Fitting an antibody to a thioredoxin family protein

A tyrosine on a helix stands at the heart of this site, with greasy strand residues on one side and an acidic loop on the other. It belongs to the target, a thioredoxin family protein from an uncultured Aquimarina species, and the binder is an antibody Fv. All structures and outcomes here come from a structural model: plausible predictions, but none has been measured.

Target sequence: MYTEKEHLVLYDFISEHCLPCKMMKPTMVALKKRMKGKIDIVKISADESPDYAKALNLKSFPSFVLVKENNIIWRHSGMLSLKDFIEALNEFVTLKTK

Starting binder: VH: QVQLQQPGTDLVKPGASVKLSCKASGYKFTFFFIHWVKQRPGQGLEWIGNIFQIYGHVNQNEKFKNKATLTVDKSSSTAYMHLSSLTSEDSAVYYCAIAGSLLKYWGQGTTLTVSS VL: DIVMTQSQKFMSTSVGDRVSVTCKASQNVGNNLAWYQQKPGQSPKALIYSASKRFSGVPDRFTGSGSGTDFTLTISDVQSEDLTEYFCEQRYSSTVTFGGGTKLEIK

Predicted structure:
């Protein structure tokens, strides 16, 4: 049976008036296009859901958390270039296809 | 859409224990807190605690430390609250609620009656 | 624990009026304040988050204001369906607390 447990979700944590978050917009657009069908990307405002910042020990924004089957398998705080983002995430996509 | 399904009623005897359930459905990601809230008849809302589904990490109101135990079954997307040593003061509606990147959602509540 | 106080348990108003419900926190919670509406026999419905931001689908007549310790939910042009109960909530600390509630009644 096919469930959400088998897919990858990247959570993009942002906050209000976060300049690095705004600067990441073009990168996140390109990343979403590149990862279509492979990784779902979900943006979360820490201002709307402050429990996440505490539970995940988020100290700065943007912060990124990759989840597979209810487990965090990768995380990163701060800006990333599109190239570095793709390199980091492709490791997990490739492992799924074996 | 996201739904939180709770049994409508439960009737139990004083001194017994009960396990209330809250099943989340209708959304594809599993990355959320489930909160539990108590409301006695004619009274306000009282936060019991929350549980982070991924880790099972619990934050809990000290008042309920020896009364309520929160757990989650990740495979069924179901949160549980175990209430022990039931008395008439435990008779209330118990809500589960989700808070996260989505709009806040509340279950319909379980009306627990503790009666001889 | 952070105590949330809604000093008026009951408030009388009329359809078409403007009414303000207040909530005071025992310590500074910044803007980590939400407002809920609860009709009899129903679960609470979220209205306002971050002190002043409306959830999707909440009518414009509901306005949240304040920061720190003093918060207000204002209902302009009160409708008959608004004559129910309102709770504030803080999540600044690890222990979530609610205000005691304020019921709006027909004058």
């Amino acid at each position: 049976m096919y469930t959400e447990k088998e897919h990858l979700v990247l959570y993009d944590f942002i906050s209000e008036h976060c300049l690095p978050c705004k600067m990441m917009k073009p990168t996140m657009v390109a990343l979403k296009k590149r990862m279509k069908g492979k990784i779902d990307i979900v943006k979360i405002s820490a201002d709307e859901s402050p429990d996440y910042a505490k539970a995940l020990n988020l100290k700065s924004f943007p912060s990124f958390v990759l989840v597979k089957e209810n487990n965090i398998i990768w995380r990163h705080s701060g800006m990333l270039s599109l190239k570095d983002f793709i390199e980091a995430l492709n490791e997990f996509v490739t492992l799924k296809t074996k | 859409q996201v739904q939180l399904q709770q049994p409508g009623t439960d009737l139990v005897k004083p001194g017994a224990s009960v396990k209330l359930s809250c099943k989340a459905s209708g959304y594809k990601f599993t990355f959320f807190f489930i909160h539990w809230v108590k409301q006695r008849p004619g009274q306000g809302l009282e936060w019991i605690g929350n549980i982070f589904q991924i880790y099972g990490h619990v934050n809990q109101n000290e008042k309920f430390k020896n009364k309520a135990t929160l757990t989650v079954d990740k495979s069924s997307s179901t949160a549980y609250m175990h209430l022990s040593s039931l008395t008439s003061e435990d008779s209330a509606v118990y809500y589960c609620a989700i808070a996260g990147s989505l709009l806040k959602y509340w279950g319909q509540g379980t009306t627990l009656t503790v009666s001889s | 624990d952070i105590v949330m106080t809604q000093s008026q348990k009951f408030m009388s108003t009329s359809v078409g009026d403007r009414v303000s419900v207040t909530c005071k926190a025992s310590q500074n919670v910044g803007n980590n304040l939400a407002w809920y509406q609860q009709k009899p026999g129903q679960s609470p419905k979220a209205l306002i988050y971050s002190a002043s931001k409306r959830f999707s689908g909440v009518p414009d007549r509901f306005t949240g204001s304040g920061s720190g310790t003093d918060f207000t939910l204002t209902i302009s042009d009160v409708q008959s369906e608004d004559l129910t109960e309102y709770f504030c909530e803080q999540r600044y600390s690890s222990t979530v607390t609610f205000g005691g509630g304020t019921k709006l009644e027909i004058k």

Numbering runs sequentially along each chain, rather than by an antibody scheme. The central tyrosine is target Y52. In the starting design, heavy-chain F31, F33 and F52 gather around it, while the light chain makes polar contacts with target D47, E48 and D51 nearby. Each variant is built on the current lead, initially the starting design, and compared with it.

1. Q: What happens with heavy-chain F31->Y + light-chain Y49->M + light-chain S93->Q? A: The result is a predicted loss, with no reliable pose. Heavy-chain F31 normally nestles among target Y11, F13, Y52, L56, V65, V67 and I72, where an added hydroxyl may be awkward to bury. Methionine also cannot reproduce the hydrogen bond from light-chain Y49 to target E48, so the cause could lie in either chain.

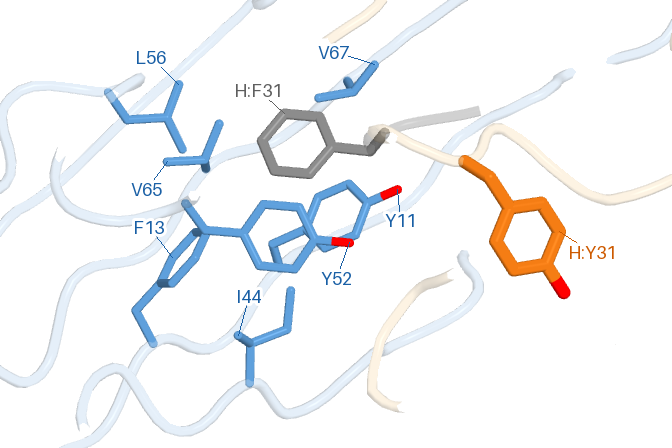
Heavy-chain F31->Y near target Y11, F13, Y52 and L56, with the old side chain gray, the new one orange and target residues blue. Throughout, dashed lines are the polar contacts of just the one model drawn; some don't hold up in repeat predictions, and the text doesn't count them.

2. Q: How does heavy-chain F29->L + heavy-chain F33->I + light-chain R91->N fare? A: Predicted binding is about unchanged, and the lead stays. Heavy-chain I33 keeps target D51 and Y52 but loses A55, while L29 makes no lasting contact. Light-chain N91 trades the salt bridge to target D51 for packing against P50 and hydrogen bonds to K54. These changes may offset one another.

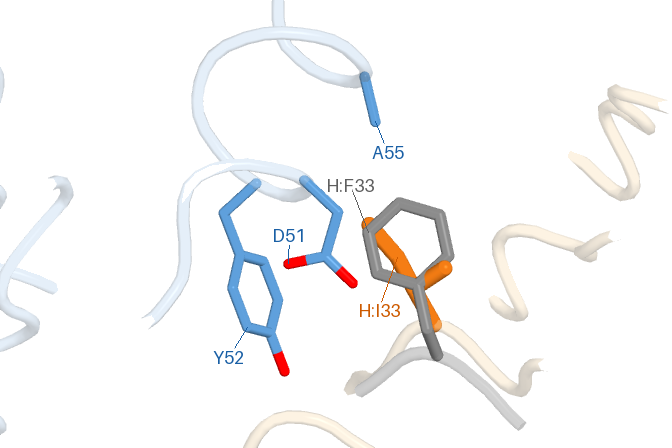
Heavy-chain F33->I beside target D51, Y52 and A55.

3. Q: What about heavy-chain F31->W + heavy-chain N59->D + light-chain S94->E? A: This variant is less likely to bind, by the model, and has no dependable pose. The new acids replace residues that only graze target K54, and their complementary charge brings no net benefit. Tryptophan may be too bulky for the pocket around heavy-chain F31, though it is not tested alone.

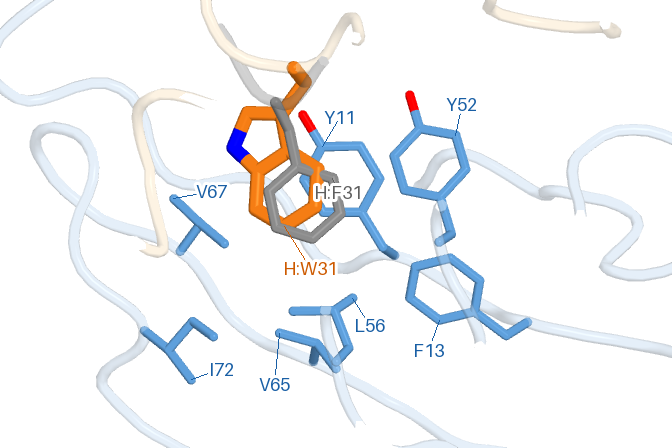
Heavy-chain F31->W among target Y11, F13, Y52, L56, V65, V67 and I72.

4. Q: Where does heavy-chain F29->V + heavy-chain T30->S + light-chain S50->I land? A: It comes out behind in the prediction, without a settled pose. Heavy-chain T30 packs against and hydrogen-bonds to target N70, and serine keeps its hydroxyl but drops its methyl. Isoleucine removes the hydroxyl with which light-chain S50 reaches the backbone of target D47. Either change could matter.

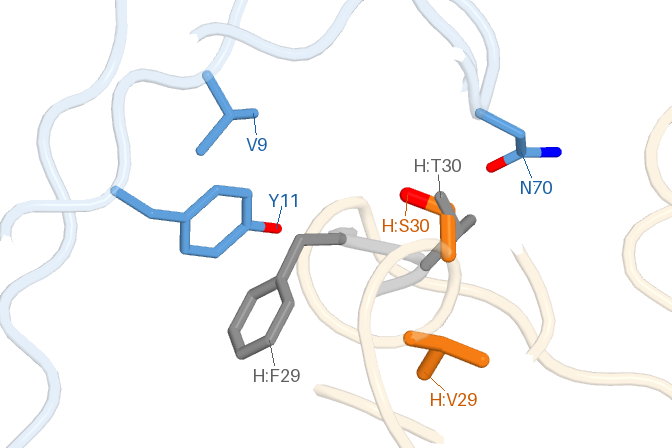
Heavy-chain T30->S and F29->V near target V9, Y11 and N70.

5. Q: What comes of heavy-chain Y27->A + heavy-chain S101->L + light-chain S50->H? A: The combination is expected to reduce affinity, and its placement is uncertain. Heavy-chain S101, in CDR-H3, lightly brushes target I44, S49 and Y52, where leucine may not have room. Histidine could likewise crowd the small light-chain S50 site beside target D47.

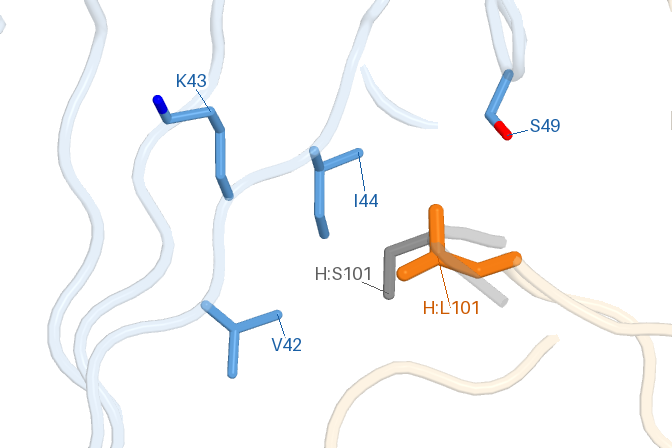
Heavy-chain S101->L near target V42, K43, I44 and S49.

6. Q: And heavy-chain F33->R + heavy-chain N50->H + light-chain S50->N? A: These mutations are predicted to diminish binding, leaving no convincing pose. Arginine might pair with target D51, but it replaces a ring that also covers Y52 and A55. Since isoleucine is tolerated in variant 2, heavy-chain position 33 may prefer a nonpolar side chain. The two accompanying mutations keep that tentative.

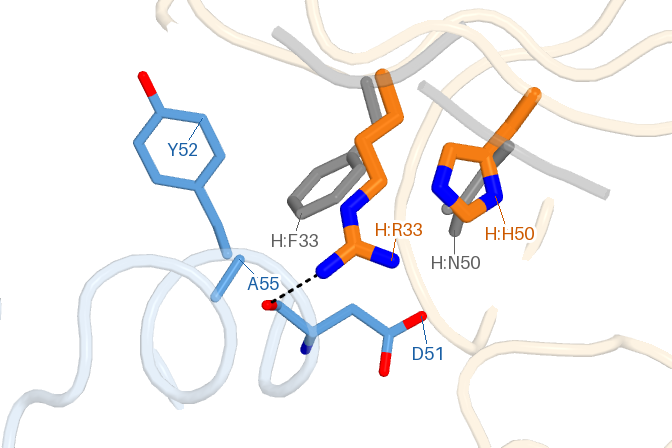
Heavy-chain F33->R and N50->H beside target D51, Y52 and A55.

7. Q: What does heavy-chain G100->K do alone? A: It brings a predicted loss, and the model cannot place the binder with confidence. The glycine just touches target S49 and Y52. A long, charged side chain may be hard to accommodate there with the surrounding loops as they are.

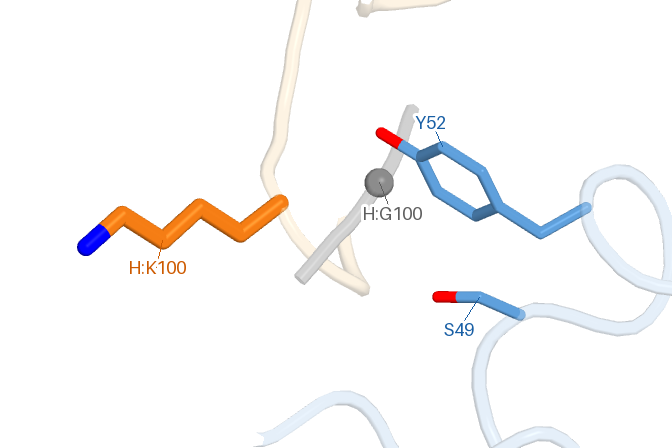
Heavy-chain G100->K next to target S49 and Y52.

8. Q: How does heavy-chain K28->T + heavy-chain S101->G + light-chain R91->Y turn out? A: It is expected to enhance affinity and becomes the current lead, carrying all three mutations forward. Heavy-chain T28 hydrogen-bonds to target H7, where lysine merely packed. Heavy-chain G101 gains a backbone hydrogen bond to target S49, perhaps because glycine lets the loop approach more closely. Light-chain Y91 gives up the salt bridge to target D51 and rests on P50, joined by light-chain N32. Aromatic rings often sit well against proline, but the credit belongs to the set.

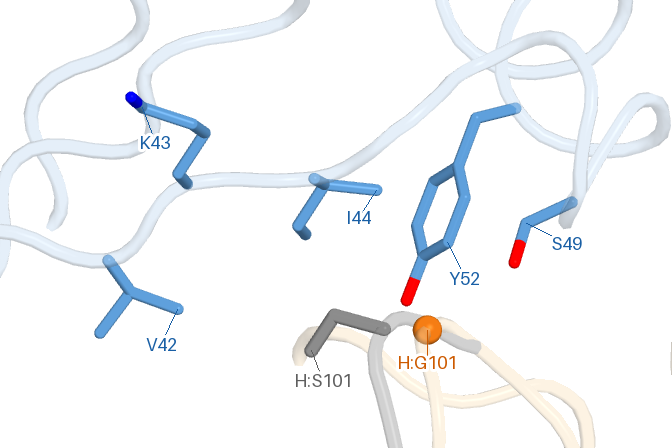
Heavy-chain S101->G near target V42, K43, I44, S49 and Y52.

9. Q: What does heavy-chain G100->K do on this lead? A: Here it gives a large predicted loss, again without a trustworthy pose. The glycine it replaces still skims target S49 and Y52, and having another glycine next door is apparently not enough to accommodate lysine.

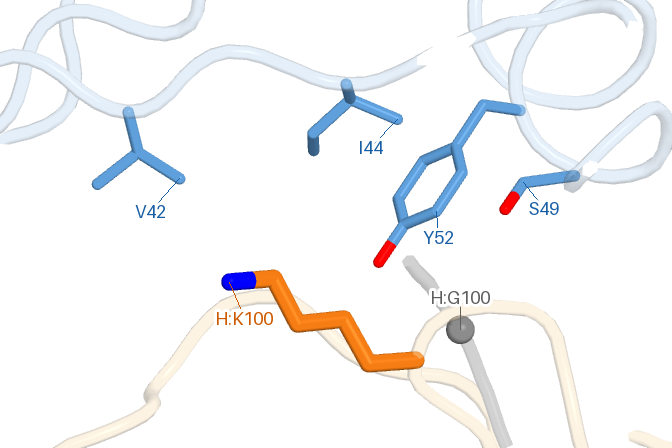
Heavy-chain G100->K near target V42, I44, S49 and Y52.

10. Q: What is the effect of heavy-chain F29->D? A: The variant is less likely to bind, by the model, and its pose is unresolved. Heavy-chain F29 has no persistent target contact in the lead, so lost contacts do not explain this. A hydrophobic residue here commonly supports CDR-H1 from within, and aspartate may unsettle the loop in this background.

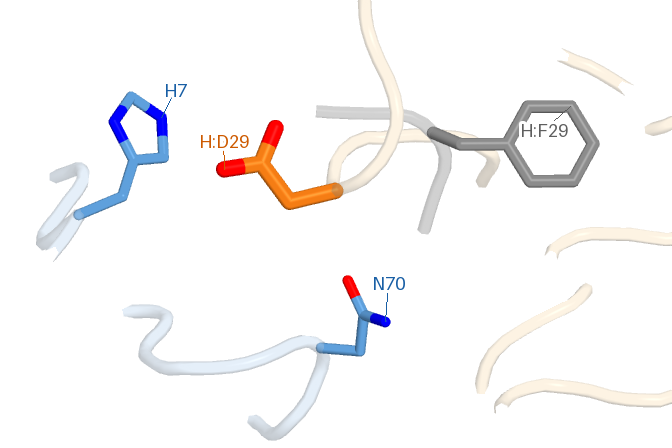
Heavy-chain F29->D near target H7 and N70, with the variant overlaid on the earlier design's pose.

11. Q: What follows from heavy-chain F29->D + heavy-chain T30->L + heavy-chain A99->R? A: It falls far behind in the prediction, with no clear pose. Of the replaced residues, only heavy-chain T30 steadily touches the target, at N70. Two new charges and a bulkier neighbor might distort the loops, but the contacts cannot say which matters.

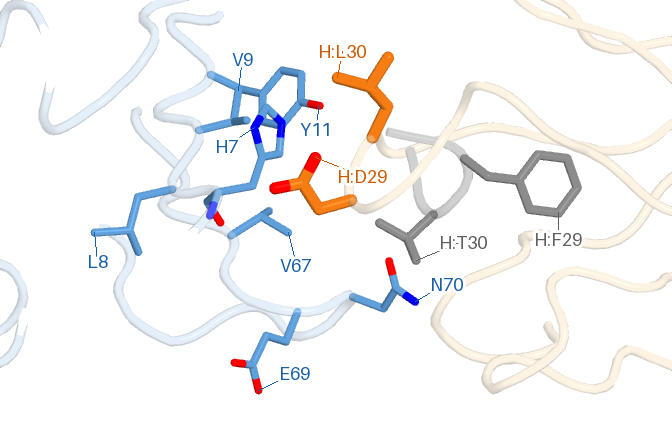
Heavy-chain F29->D and T30->L near target Y11, V67, E69 and N70, with the variant overlaid on the earlier design's pose.

12. Q: How about heavy-chain Y27->M + light-chain Y91->G + light-chain S93->Y? A: This is predicted to diminish binding sharply, and no firm pose emerges. Glycine removes the light-chain ring resting on target P50, while the other two positions have no regular target contact in the lead. That lost packing is a plausible cause, though not an isolated one.

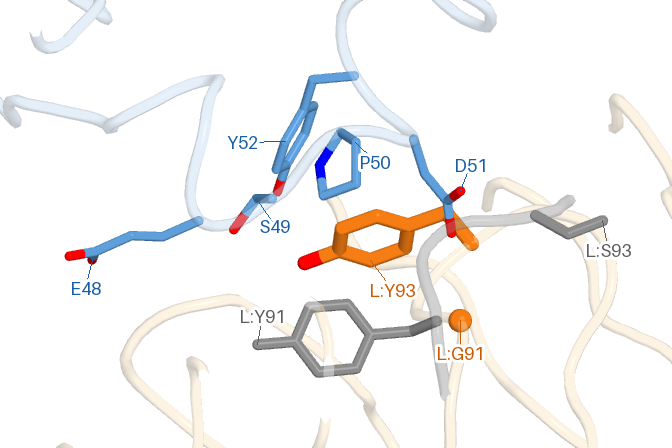
Light-chain S93->Y and Y91->G near target E48, S49, P50, D51 and Y52, with the variant overlaid on the earlier design's pose.

13. Q: What does heavy-chain T30->L do by itself? A: It is expected to reduce affinity. Threonine packs against target N70, whereas leucine only grazes H7, V9, Y11 and N70. The compact, polar threonine seems to fit this loop better than a larger, greasy side chain.

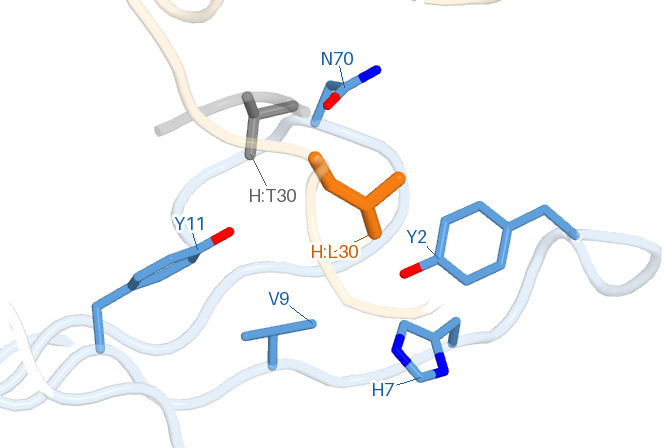
Heavy-chain T30->L near target Y2, H7, V9, Y11 and N70, with the old binder overlaid on the new pose.

14. Q: What results from heavy-chain F29->D + heavy-chain H57->Y + heavy-chain G100->K? A: A large predicted gain makes this the current lead, with all three mutations kept. Heavy-chain D29 hydrogen-bonds to target Y11 and packs against V67 and E69, where phenylalanine had no steady contact. Heavy-chain Y57 lies against target A55, which histidine only brushed, and K100 lightly touches target Y11 and Y52. New hydrogen bonds also join the backbones of heavy-chain T30 and target E69, and link heavy-chain N50 to target D51, although light-chain N32 leaves P50.

F29->D and G100->K each lose alone on the same lead, so their effects depend on context. Both now approach target Y11, and their opposite charges may compensate for each other. Y57 could also be what makes the difference, since no variant separates these possibilities.

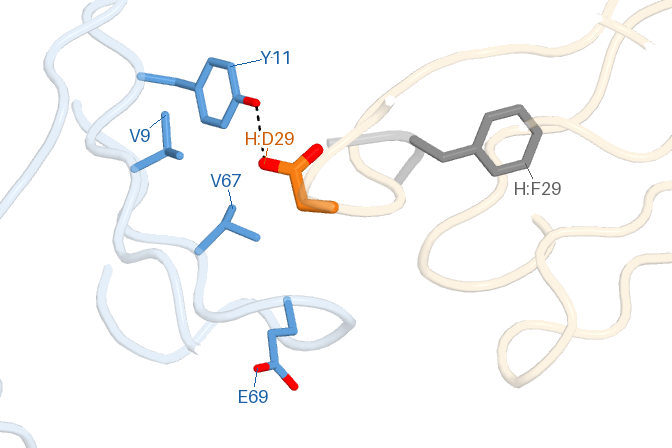
Heavy-chain F29->D near target V9, Y11, V67 and E69, with the old binder overlaid on the new pose.

15. Q: Where does heavy-chain Y55->E leave things? A: It is predicted to boost binding and is carried into the current lead. Glutamate gives up the tyrosine's hydrogen bond to the backbone of target A55 but still packs against I72. Elsewhere, light-chain S94 gains a hydrogen bond to target K54. A small shift in fit may be responsible, as the local contacts offer no obvious explanation.

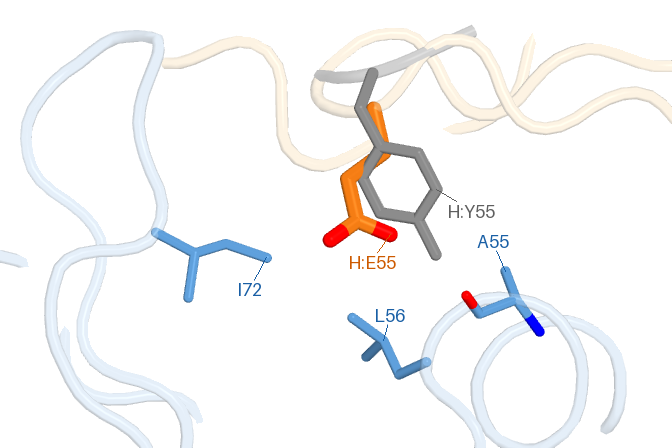
Heavy-chain Y55->E beside target A55, L56 and I72.

16. Q: What happens with heavy-chain N50->S + heavy-chain I54->W + light-chain S94->R? A: The variant is much less likely to bind, by the model. Heavy-chain S50 loses the hydrogen bond to target D51, and light-chain R94 loses the one to target K54 while bringing like charges together. Heavy-chain W54 keeps target N70, N71 and I72 but misses V67. CDR-H1 also loses contacts with target V65, V67 and E69, despite a new backbone bond to N70, suggesting that the bulky ring may push it aside.

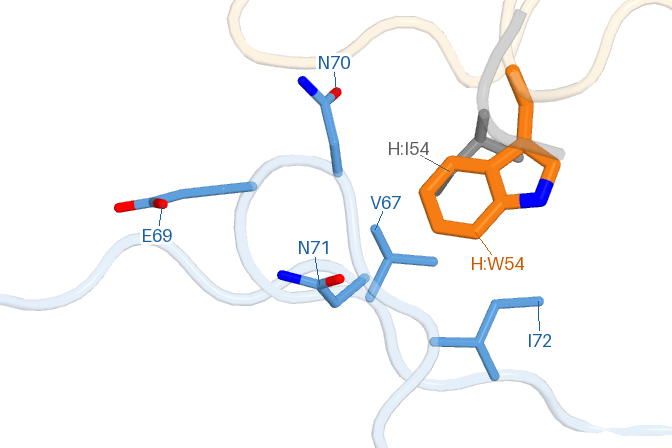
Heavy-chain I54->W near target V67, E69, N70, N71 and I72.

The best design overall is variant 15, far ahead of the start in the prediction and with a confidently modelled interface. It carries heavy-chain K28->T + F29->D + Y55->E + H57->Y + G100->K + S101->G, along with light-chain R91->Y.

Final binder: VH: QVQLQQPGTDLVKPGASVKLSCKASGYTDTFFFIHWVKQRPGQGLEWIGNIFQIEGYVNQNEKFKNKATLTVDKSSSTAYMHLSSLTSEDSAVYYCAIAKGLLKYWGQGTTLTVSS VL: DIVMTQSQKFMSTSVGDRVSVTCKASQNVGNNLAWYQQKPGQSPKALIYSASKRFSGVPDRFTGSGSGTDFTLTISDVQSEDLTEYFCEQYYSSTVTFGGGTKLEIK

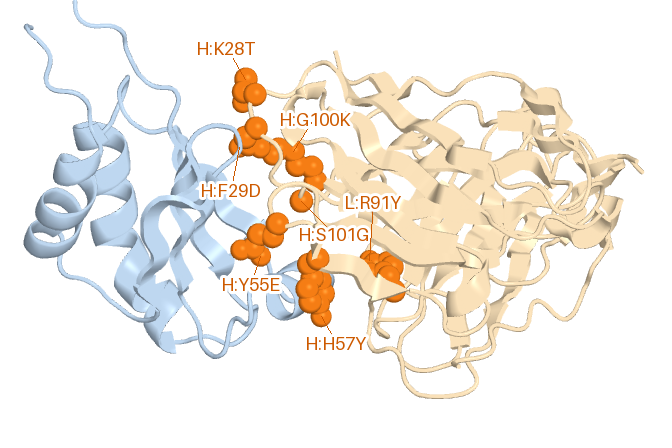
The final complex, with the target pale blue, the binder pale orange and side chains that differ from the start as orange spheres.

What does this target want? The predictions favor a hydrophobic center, with heavy-chain F31 among target Y11, F13, Y52, L56, V65 and V67. Heavy-chain F33, F52 and Y57 cover the target helix, I54 fits against target V67 and I72, and light-chain Y91 rests on target P50.

Around that center, they favor compact hydrogen-bonding residues: heavy-chain T30 for target E69 and N70, heavy-chain N50 for target D51, and light-chain S50 and S94 for target E48 and K54. Heavy-chain G101 offers its backbone to target S49 and Y52, and glutamate is preferred to tyrosine at heavy-chain position 55. Heavy-chain D29 and K100 both hydrogen-bond to target Y11 in the final model and are best kept together with Y57.

The predictions argue against adding either of those two charges alone, or putting leucine at heavy-chain position 30. More tentatively, because the evidence comes from combined mutations, they disfavor larger rings at heavy-chain positions 31 and 54, bulk at heavy-chain 101 or light-chain 50, glycine at light-chain 91, and a positive charge facing target K54.